The target was a rhodanese domain-containing protein from an unclassified Helicobacter: MNKNTSPRAVNPKDLKKMIDNCILIDVRNKGYFLIDHLKDSINVESAKRIGYIAQENKDKKILLYCHSGTTAKNISDELANSGIDNVYYVNGSFSEIVKADVEIIYYNQEK

The starting antibody Fv, with VH and VL each numbered sequentially, was: VH: QVQLQQSGPELEKPGASVKISCKASGYTFTGHIMNWVKQSHGKSLEWIGLIIPLFDYTSYNQKFRGKATLTVDKSSSTAYMDLLSLTSEDSAVYFCARLNTRSTSFDYWGSGTPVTVSS VL: DIELTQSPAIMSASPGEKVTMTCSASSSIYSLHWYQQKSGTSPKRWIYDTSKLASGVPGRFSGSGSGNSYSLTISSVEAEDDATYYCQQTYGFPWTFGSGTKVEIK

Predicted starting complex, target first:
Amino acid sequence: MNKNTSPRAVNPKDLKKMIDNCILIDVRNKGYFLIDHLKDSINVESAKRIGYIAQENKDKKILLYCHSGTTAKNISDELANSGIDNVYYVNGSFSEIVKADVEIIYYNQEK
Amino acid sequence: QVQLQQSGPELEKPGASVKISCKASGYTFTGHIMNWVKQSHGKSLEWIGLIIPLFDYTSYNQKFRGKATLTVDKSSSTAYMDLLSLTSEDSAVYFCARLNTRSTSFDYWGSGTPVTVSS
Amino acid sequence: DIELTQSPAIMSASPGEKVTMTCSASSSIYSLHWYQQKSGTSPKRWIYDTSKLASGVPGRFSGSGSGNSYSLTISSVEAEDDATYYCQQTYGFPWTFGSGTKVEIK
């Protein structure tokens, strides 16, 4: 089992089941968001702005993701320490998210 | 077949500017992200930045801010890089390179444009 | 900036020898790419996503690694492998390359 047992941690394996009931936020640099991102996610890098979104949507889960899960975890922890506890994070890498059978939007591919 | 045809060699004086072109063919130009890379005298490659044609979005290596400007002309499927205020340190071969967005790797490279700045 | 350190800078090998070169990242990354450049030509994508061979790359090439340590191996070198090999990370901006490993085939 993962050493990170935070109640706000989301295993990438569980992502498909949760994704439709969450506000999805990519906390990566905008350049990465434009290259690829989870379908229906928005790009917000600021913990302060994420806090405002979470407070305006108290009845919903906010789900953060990034490259490694580290930045997302740090933001979730920061907001929880300030009393905002509906901000969850994917405890895993973007590569693991891609493997989780979820839809990824890639920049305007030819396919 | 994918081709990235770059403009020919440039010989310039210090303080001048140069505009390098990279004409794409064999794929939908706006469907891929273009990168620029500097290679000086057998040294390692340096990433200059990228441009996303559909959004006119650029991201630069901080080292090249103020030195390089990336643009595109979508109607001619051509990417451009302007190098400003040339010095001898800008003497290098410059490549355009197409990003494969699924792997985030450079799957095709341009022919290279040598730029020489005389002292 | 994520620094990539390639080792060795230069190596010599005879046809049929196994060679291995390394690329070390200053912090953990999740994948690494390799490019082959022959003298006077443009780089070519060689190995991407750590271990996937680009189209047309001979099966004697392989890539491996994770975290901050990656390698490229040629199981039995051939004369056409005489080139410089560069590693690249695209995990964090600015994207960076290693300084290259020049392989000289005797």

All structures and binding effects were computed, not measured.

The first mutant combined VH I52N/P53L with VL G92S. VH I52 had packed against target L34 and Y107, VH P53 had grazed Y107, and the VL G92 backbone had hydrogen-bonded to target Y32. These replacements left the Fv a much weaker predicted binder, with no reliable pose. Putting polar asparagine against a hydrophobic patch may have contributed, as may replacing proline and glycine, which both shape loops.

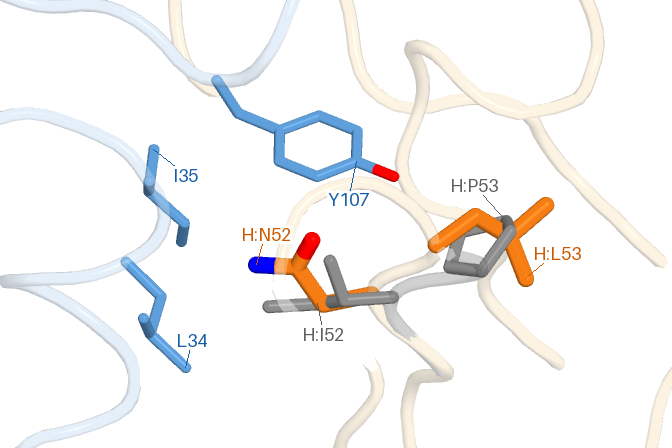
VH I52N/P53L overlaid on the baseline pose near target L34, I35 and Y107, with old side chains gray, new ones orange and target residues blue. Only one of the repeated predictions is pictured each time, with dashes for its possible hydrogen bonds; some don't hold up in repeat predictions, and the text doesn't count them.

In VH G31Y/R102Y, the glycine had lain at the edge of target residues 107–109, while the arginine had packed on target Y106 close to the like-charged K111. Introducing the pair was predicted to leave binding about intact. VH Y31 reached target Q109 and E110, and VH Y102 kept the Y106 contact. The added surface, near the target's C-terminus, apparently offered little, and the baseline was retained.

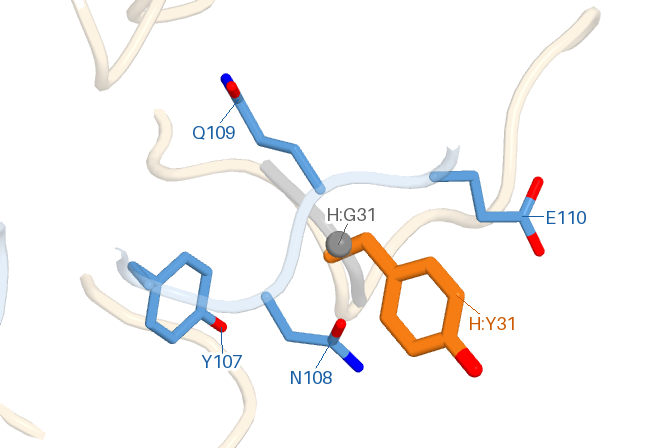
VH G31Y beside target Y107, N108, Q109 and E110.

VH I33L/T101A altered two residues that rested against target Y107. The computed consequence for complex formation was no appreciable difference. VH L33 touched target I35 as well as Y107, whereas VH A101 made only glancing contacts. A small gain may have offset a small loss, and neither replacement was kept.

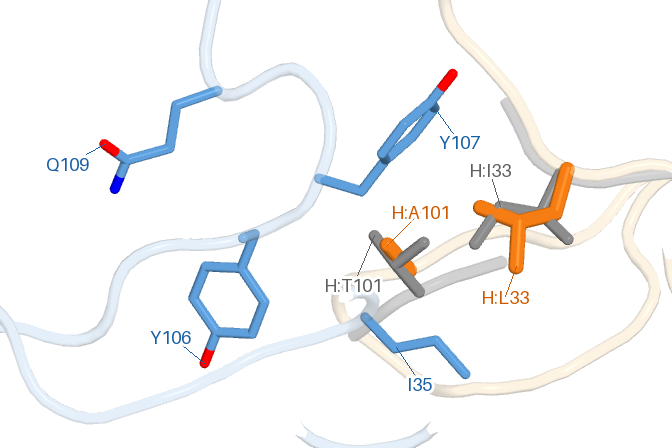
VH I33L/T101A with target I35, Y106, Y107 and Q109.

VH I52F was paired with VL Y91F. The isoleucine had contacted target L34 and Y107; the tyrosine had packed on target H67 and formed backbone hydrogen bonds to Y32 and H67. Introduced into this binder, the pair was a predicted improvement and became the baseline. VH F52 extended to target I35, and VL F91 preserved the tyrosine's contacts, although VH Y57 lost a hydrogen bond to target G31. Fuller coverage of the hydrophobic patch was a plausible explanation, but the replacements were not tested separately.

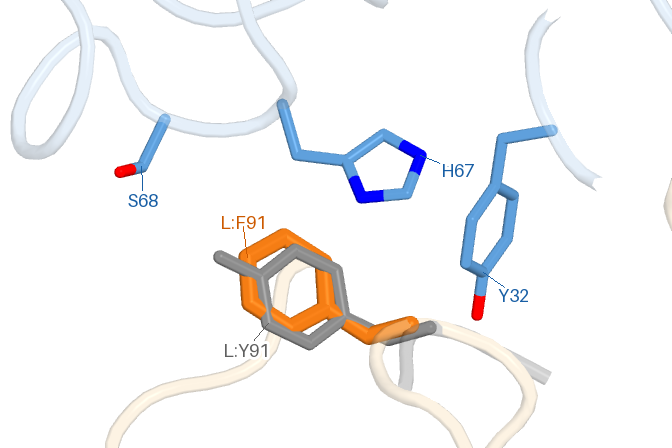
VL Y91F with target Y32, H67 and S68.

The next mutant, VH F52Y with VL G92R, changed the ring lying on target L34, I35 and Y107 and the glycine bonded to target Y32. It left the Fv a far weaker binder in the model. No dependable pose emerged. A hydroxyl in a nonpolar site or a bulky charge in the CDR-L3 turn could each have been responsible.

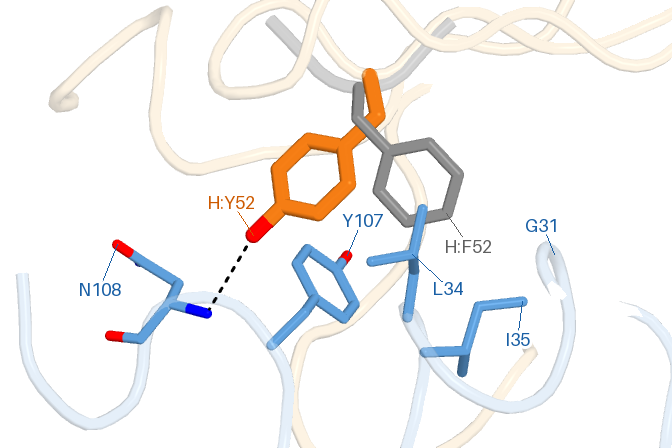
VH F52Y among target G31, L34, I35, Y107 and N108.

VH L54T was combined with VL F93E/W95N. VH L54 had packed on target Y107 and bonded to it through the backbone. VL F93 had covered target N29, G31 and Y32, VL W95 had covered Y32 and I35, and both had hydrogen-bonded to Y32. Introducing these replacements was predicted to lower binding sharply. The complex could not be modelled with confidence, probably because smaller polar groups could not stand in for the rings around target Y32.

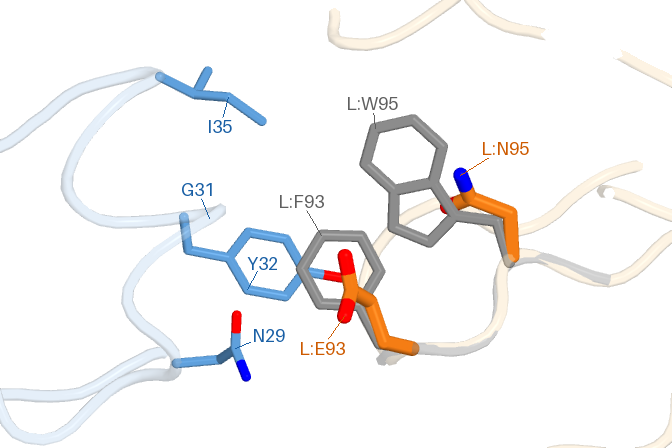
VL F93E/W95N overlaid on the baseline pose near target N29, G31, Y32 and I35.

VL Y30L/F93K replaced a tyrosine lying against target S68 and S93 and the phenylalanine covering target N29, G31 and Y32. The predicted consequence was a large loss, again without a trustworthy pose. Charges of either sign at VL 93 had now accompanied such a loss, suggesting a need for an uncharged packing surface there.

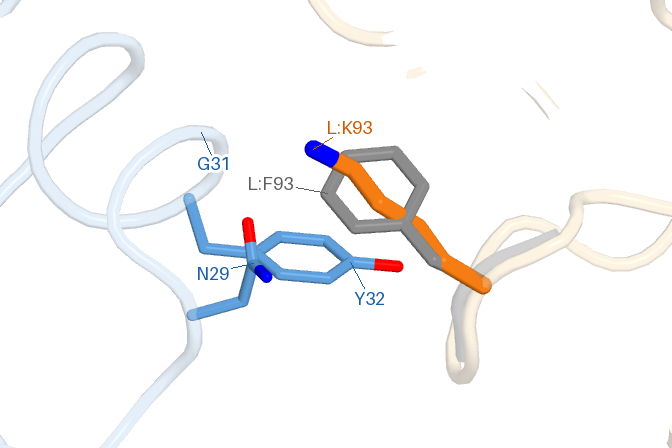
VL F93K overlaid on the baseline pose near target N29, G31 and Y32.

In VH T30L/H32R/L54T, T30 and L54 had formed backbone hydrogen bonds to target Y107, L54 had also packed on it, and H32 had only brushed target Y107, N108 and E110. Together the replacements were a roughly neutral change for predicted binding and were not retained. The backbone bonds survived, VH L30 and T54 added hydrogen bonds to target N108, and VH R32 stayed peripheral. Polar contacts seemed to compensate for the leucine's packing. This tolerance of VH L54T pointed to VL F93E/W95N as the source of the earlier loss.

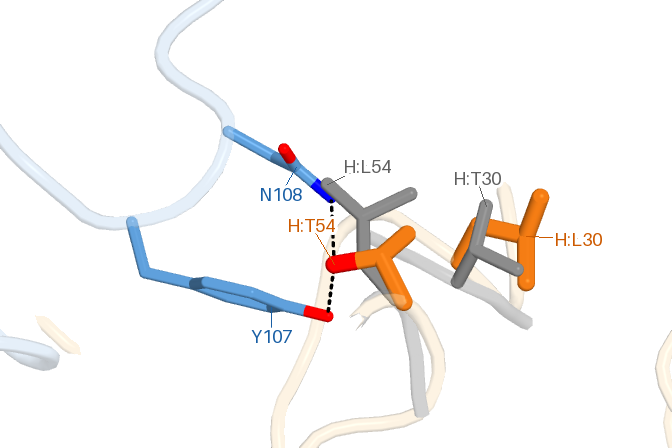
VH T30L/L54T with target Y107 and N108.

VH H32F with VL Y30L changed the same peripheral histidine and the tyrosine on target S68 and S93. The mutant was a stronger predicted binder and became the baseline. VL L30 packed on target H67 and S68, while VH F32 only skimmed Y107 and VL W95 lost its packing on Y32. Leucine may have fitted better beside H67, though an indirect effect of VH F32 was not excluded. The result also made VL F93K the likelier cause of the loss with Y30L/F93K.

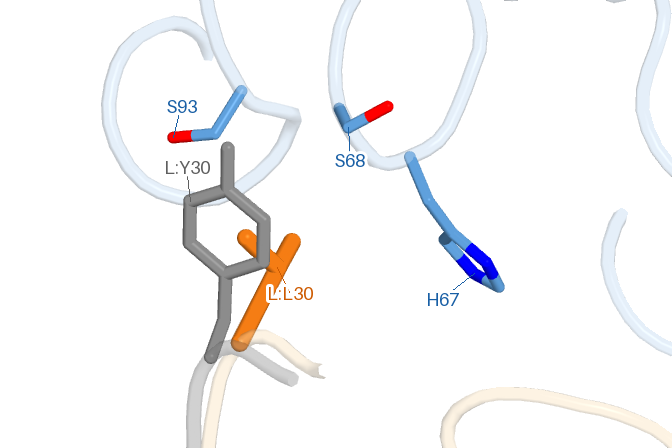
VL Y30L with target H67, S68 and S93.

VH T30Y/R102S altered a threonine whose backbone bonded to target Y107 and the arginine resting on target Y106. Introducing it was predicted to reduce binding greatly, and no credible pose was found. Arginine and tyrosine at VH 102 had both reached Y106, so serine may have been too short, although the bulk of VH Y30 could also have interfered.

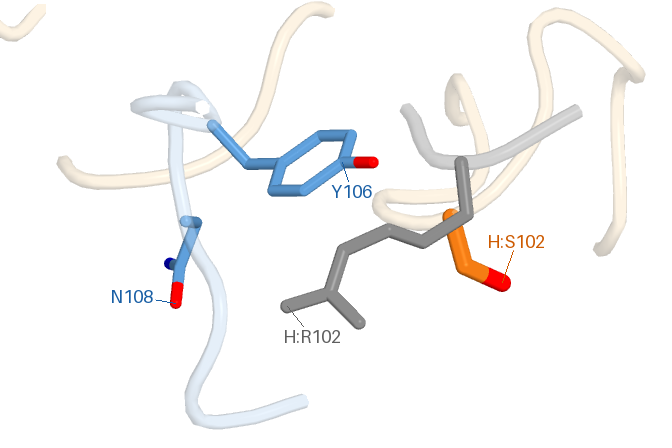
VH R102S near target Y106 and N108.

VH F52Y/R102S changed the residues packed on target L34, I35 and Y107 and on Y106, respectively. The modelled effect on complex formation was a large loss. The pose shifted: VH Y52 retained only Y107, VH S102 made no stable contact, and VH T30 and L54 lost their backbone bonds to Y107. New contacts with target G31 and N108 evidently did not compensate. Each replacement had appeared in another heavily penalized mutant, so both remained suspect.

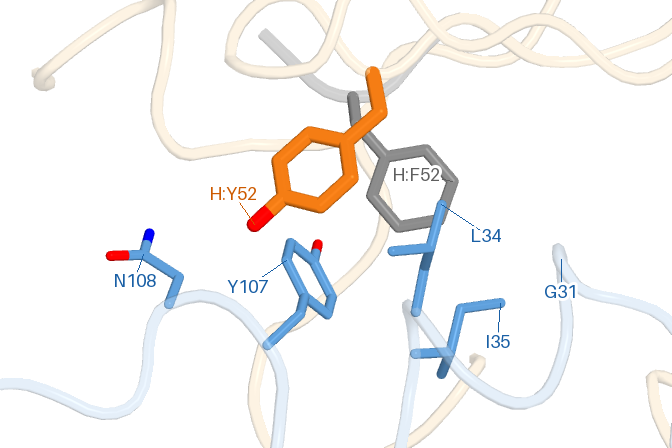
VH F52Y with target G31, L34, I35, Y107 and N108.

In VH L54P/Y57W, the leucine had supplied packing and a backbone bond to target Y107, and the tyrosine had lain on target K30 and L34. Introduced into the baseline, the pair was a setback for predicted binding. VH W57 added contact with target G31, but VH F52 lost I35, and VH P54 packed on Y107 without the hydrogen bond. Proline lacks a backbone NH and restricts loop geometry, either of which could explain the missing bond.

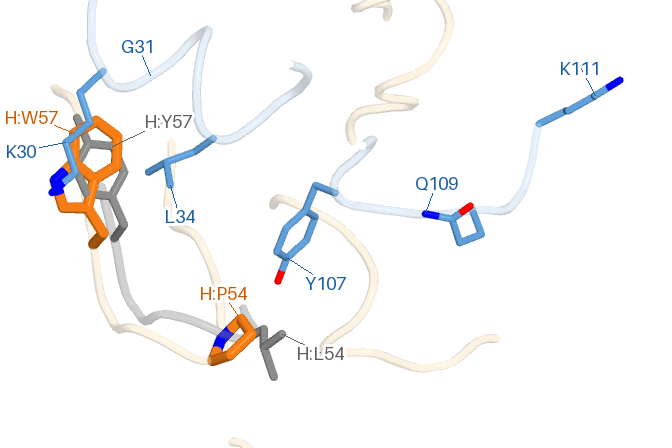
VH L54P/Y57W with target K30, G31, L34, Y107, Q109 and K111.

VH F52A/L54V shortened the side chain spanning target L34, I35 and Y107 and the nearby leucine on Y107. This left a weaker predicted binder. VH V54 preserved the leucine's contacts, whereas VH A52 reached only Y107. Uncovering L34 and I35 was the more likely cause.

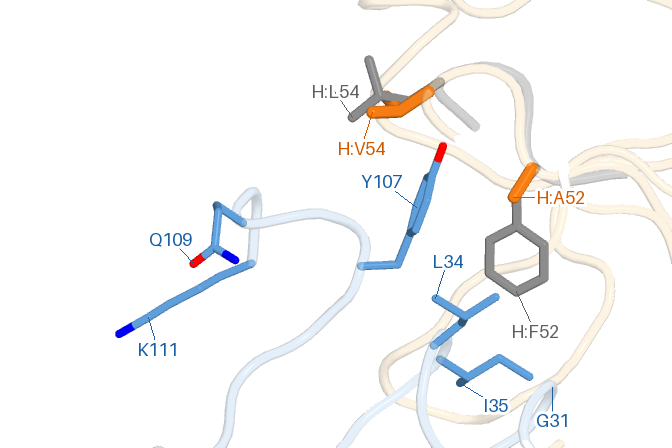
VH F52A/L54V with target G31, L34, I35, Y107, Q109 and K111.

VH F52G/L99F removed the same ring and enlarged a leucine that packed on target I35. Introducing these replacements lowered computed binding severely, and the pose became uncertain. Glycine presumably emptied the hydrophobic site and loosened CDR-H2, and an extra ring at VH 99 did not make up for it.

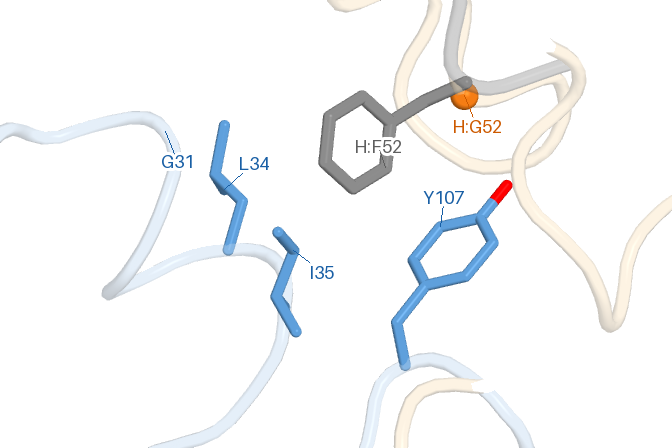
VH F52G near target G31, L34, I35 and Y107.

VH L54R/T104M was combined with VL F91Y, which restored the starting tyrosine. VH L54 had engaged target Y107, VH T104 had made no consistent contact, and VL F91 had bonded to target Y32 and H67 while packing on H67. The predicted consequence was a gain, and this mutant became the baseline. VH R54 kept the leucine's interactions and added a hydrogen bond to the Y107 backbone, while VL Y91 behaved like the phenylalanine. VH M104 packed on target Y32 and I35, and VH I33 also reached I35 as VH L99 and VL W95 withdrew from it. The flexible, nonpolar methionine and the added hydrogen bond were both plausible contributors.

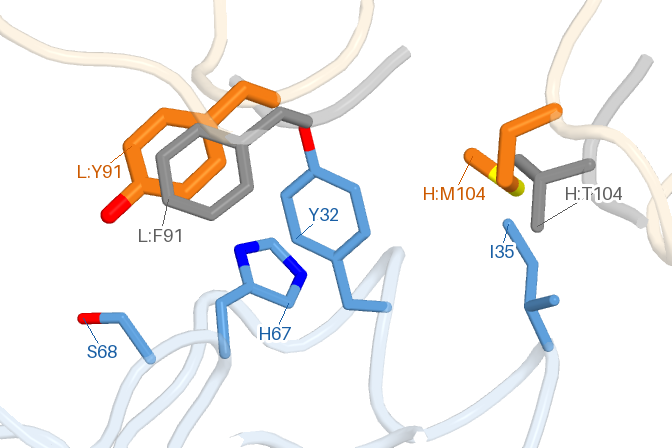
VH T104M and VL F91Y with target Y32, I35, H67 and S68.

VH T58A with VL S31Y changed two residues that had no persistent target contact. Introduced into this binder, they were a major predicted setback. Neither new residue engaged the target, but VH M104 lost target Y32 and VL L30 lost H67, while VH F52 gained G31 and VL W95 regained I35. The effect appeared indirect, and the contacts did not account for its size.

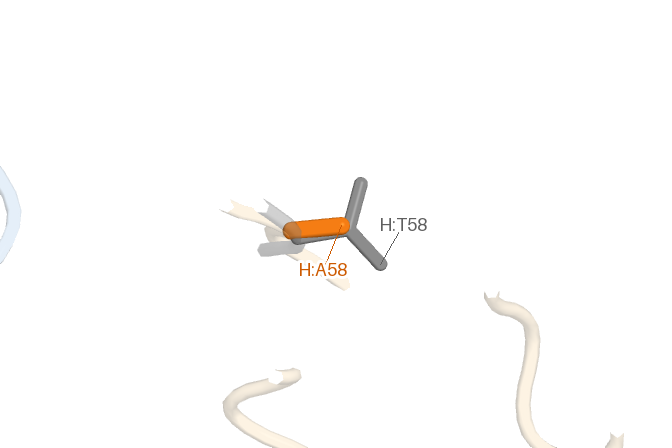
VH T58A, with no target residue close enough to be drawn.

VL S31Y was then paired with VH L99F, at a leucine that now only grazed target I35. The mutant was a weaker binder by prediction. VH F99 packed on I35 and VL Y31 on target H67, but VL L30 again lost H67. Since this occurred in both S31Y mutants, the tyrosine may have disturbed its neighbor's fit.

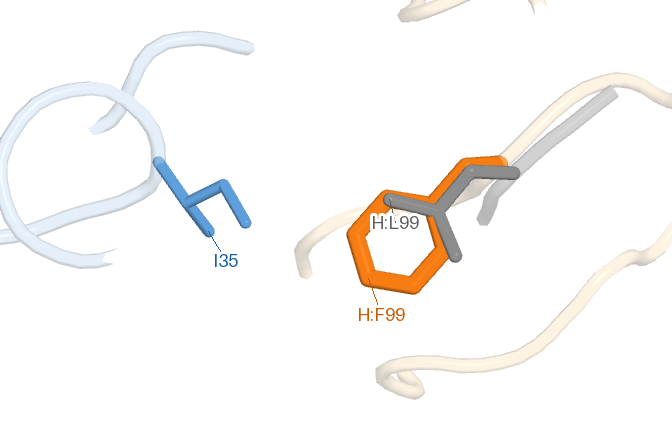
VH L99F beside target I35.

VH R54V with VL L30Y replaced the arginine bonded to target Y107 and the leucine on target H67 and S68. Introducing the pair was predicted to lower binding. VH V54 kept its packing and its own backbone bond but lacked the arginine's additional hydrogen bond, and VL Y30 traded H67 for target S93. Both changes undid interactions that had accompanied earlier gains, so either could have mattered.

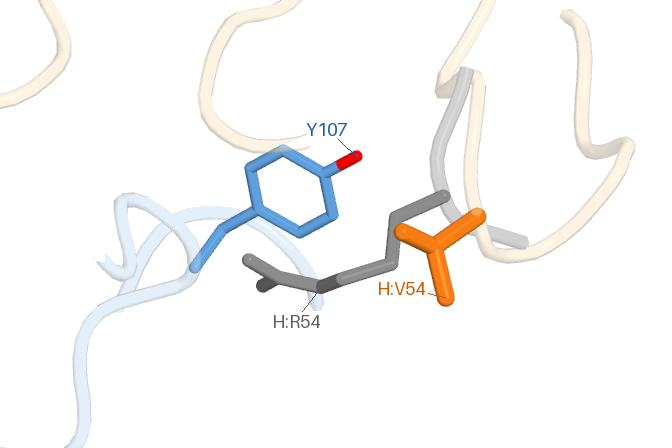
VH R54V beside target Y107.

The best design overall carried VH H32F/I52F/L54R/T104M and VL Y30L. It had a confidently modelled interface and far better predicted binding than the starting Fv.

Its sequence was: VH: QVQLQQSGPELEKPGASVKISCKASGYTFTGFIMNWVKQSHGKSLEWIGLIFPRFDYTSYNQKFRGKATLTVDKSSSTAYMDLLSLTSEDSAVYFCARLNTRSMSFDYWGSGTPVTVSS VL: DIELTQSPAIMSASPGEKVTMTCSASSSILSLHWYQQKSGTSPKRWIYDTSKLASGVPGRFSGSGSGNSYSLTISSVEAEDDATYYCQQTYGFPWTFGSGTKVEIK

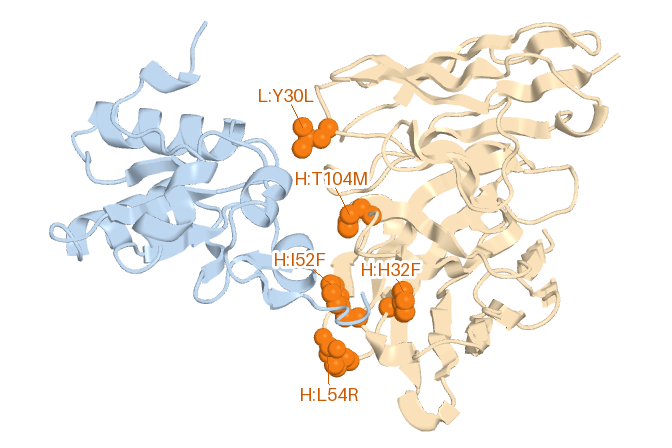
The final complex, with the target pale blue, the binder pale orange and side chains differing from the start shown as orange spheres.

Overall, the predictions favored hydrophobic coverage of target Y32, L34 and I35, combined with packing and hydrogen bonds at Y107. On VH, this meant phenylalanine at 52 to span L34, I35 and Y107, methionine at 104 against Y32 and I35, and a side chain at 102 large enough to reach Y106. Backbone bonds from VH 30 and 54 held Y107; position 54 tolerated threonine, but the best design used arginine to combine packing with further hydrogen bonding. VH F32 rested on target N108 in the final model. On VL, the predictions favored leucine at 30 beside target H67 and S68, either aromatic tested at 91, and retention of G92, F93 and W95 around target Y32.

The changes to avoid, all inferred from combined replacements, were small or polar residues (including tyrosine) at VH 52, proline at VH 54, serine at VH 102, tyrosine at VL 31, loss of the glycine at VL 92, and charged or small polar substitutes for the rings at VL 93 and 95.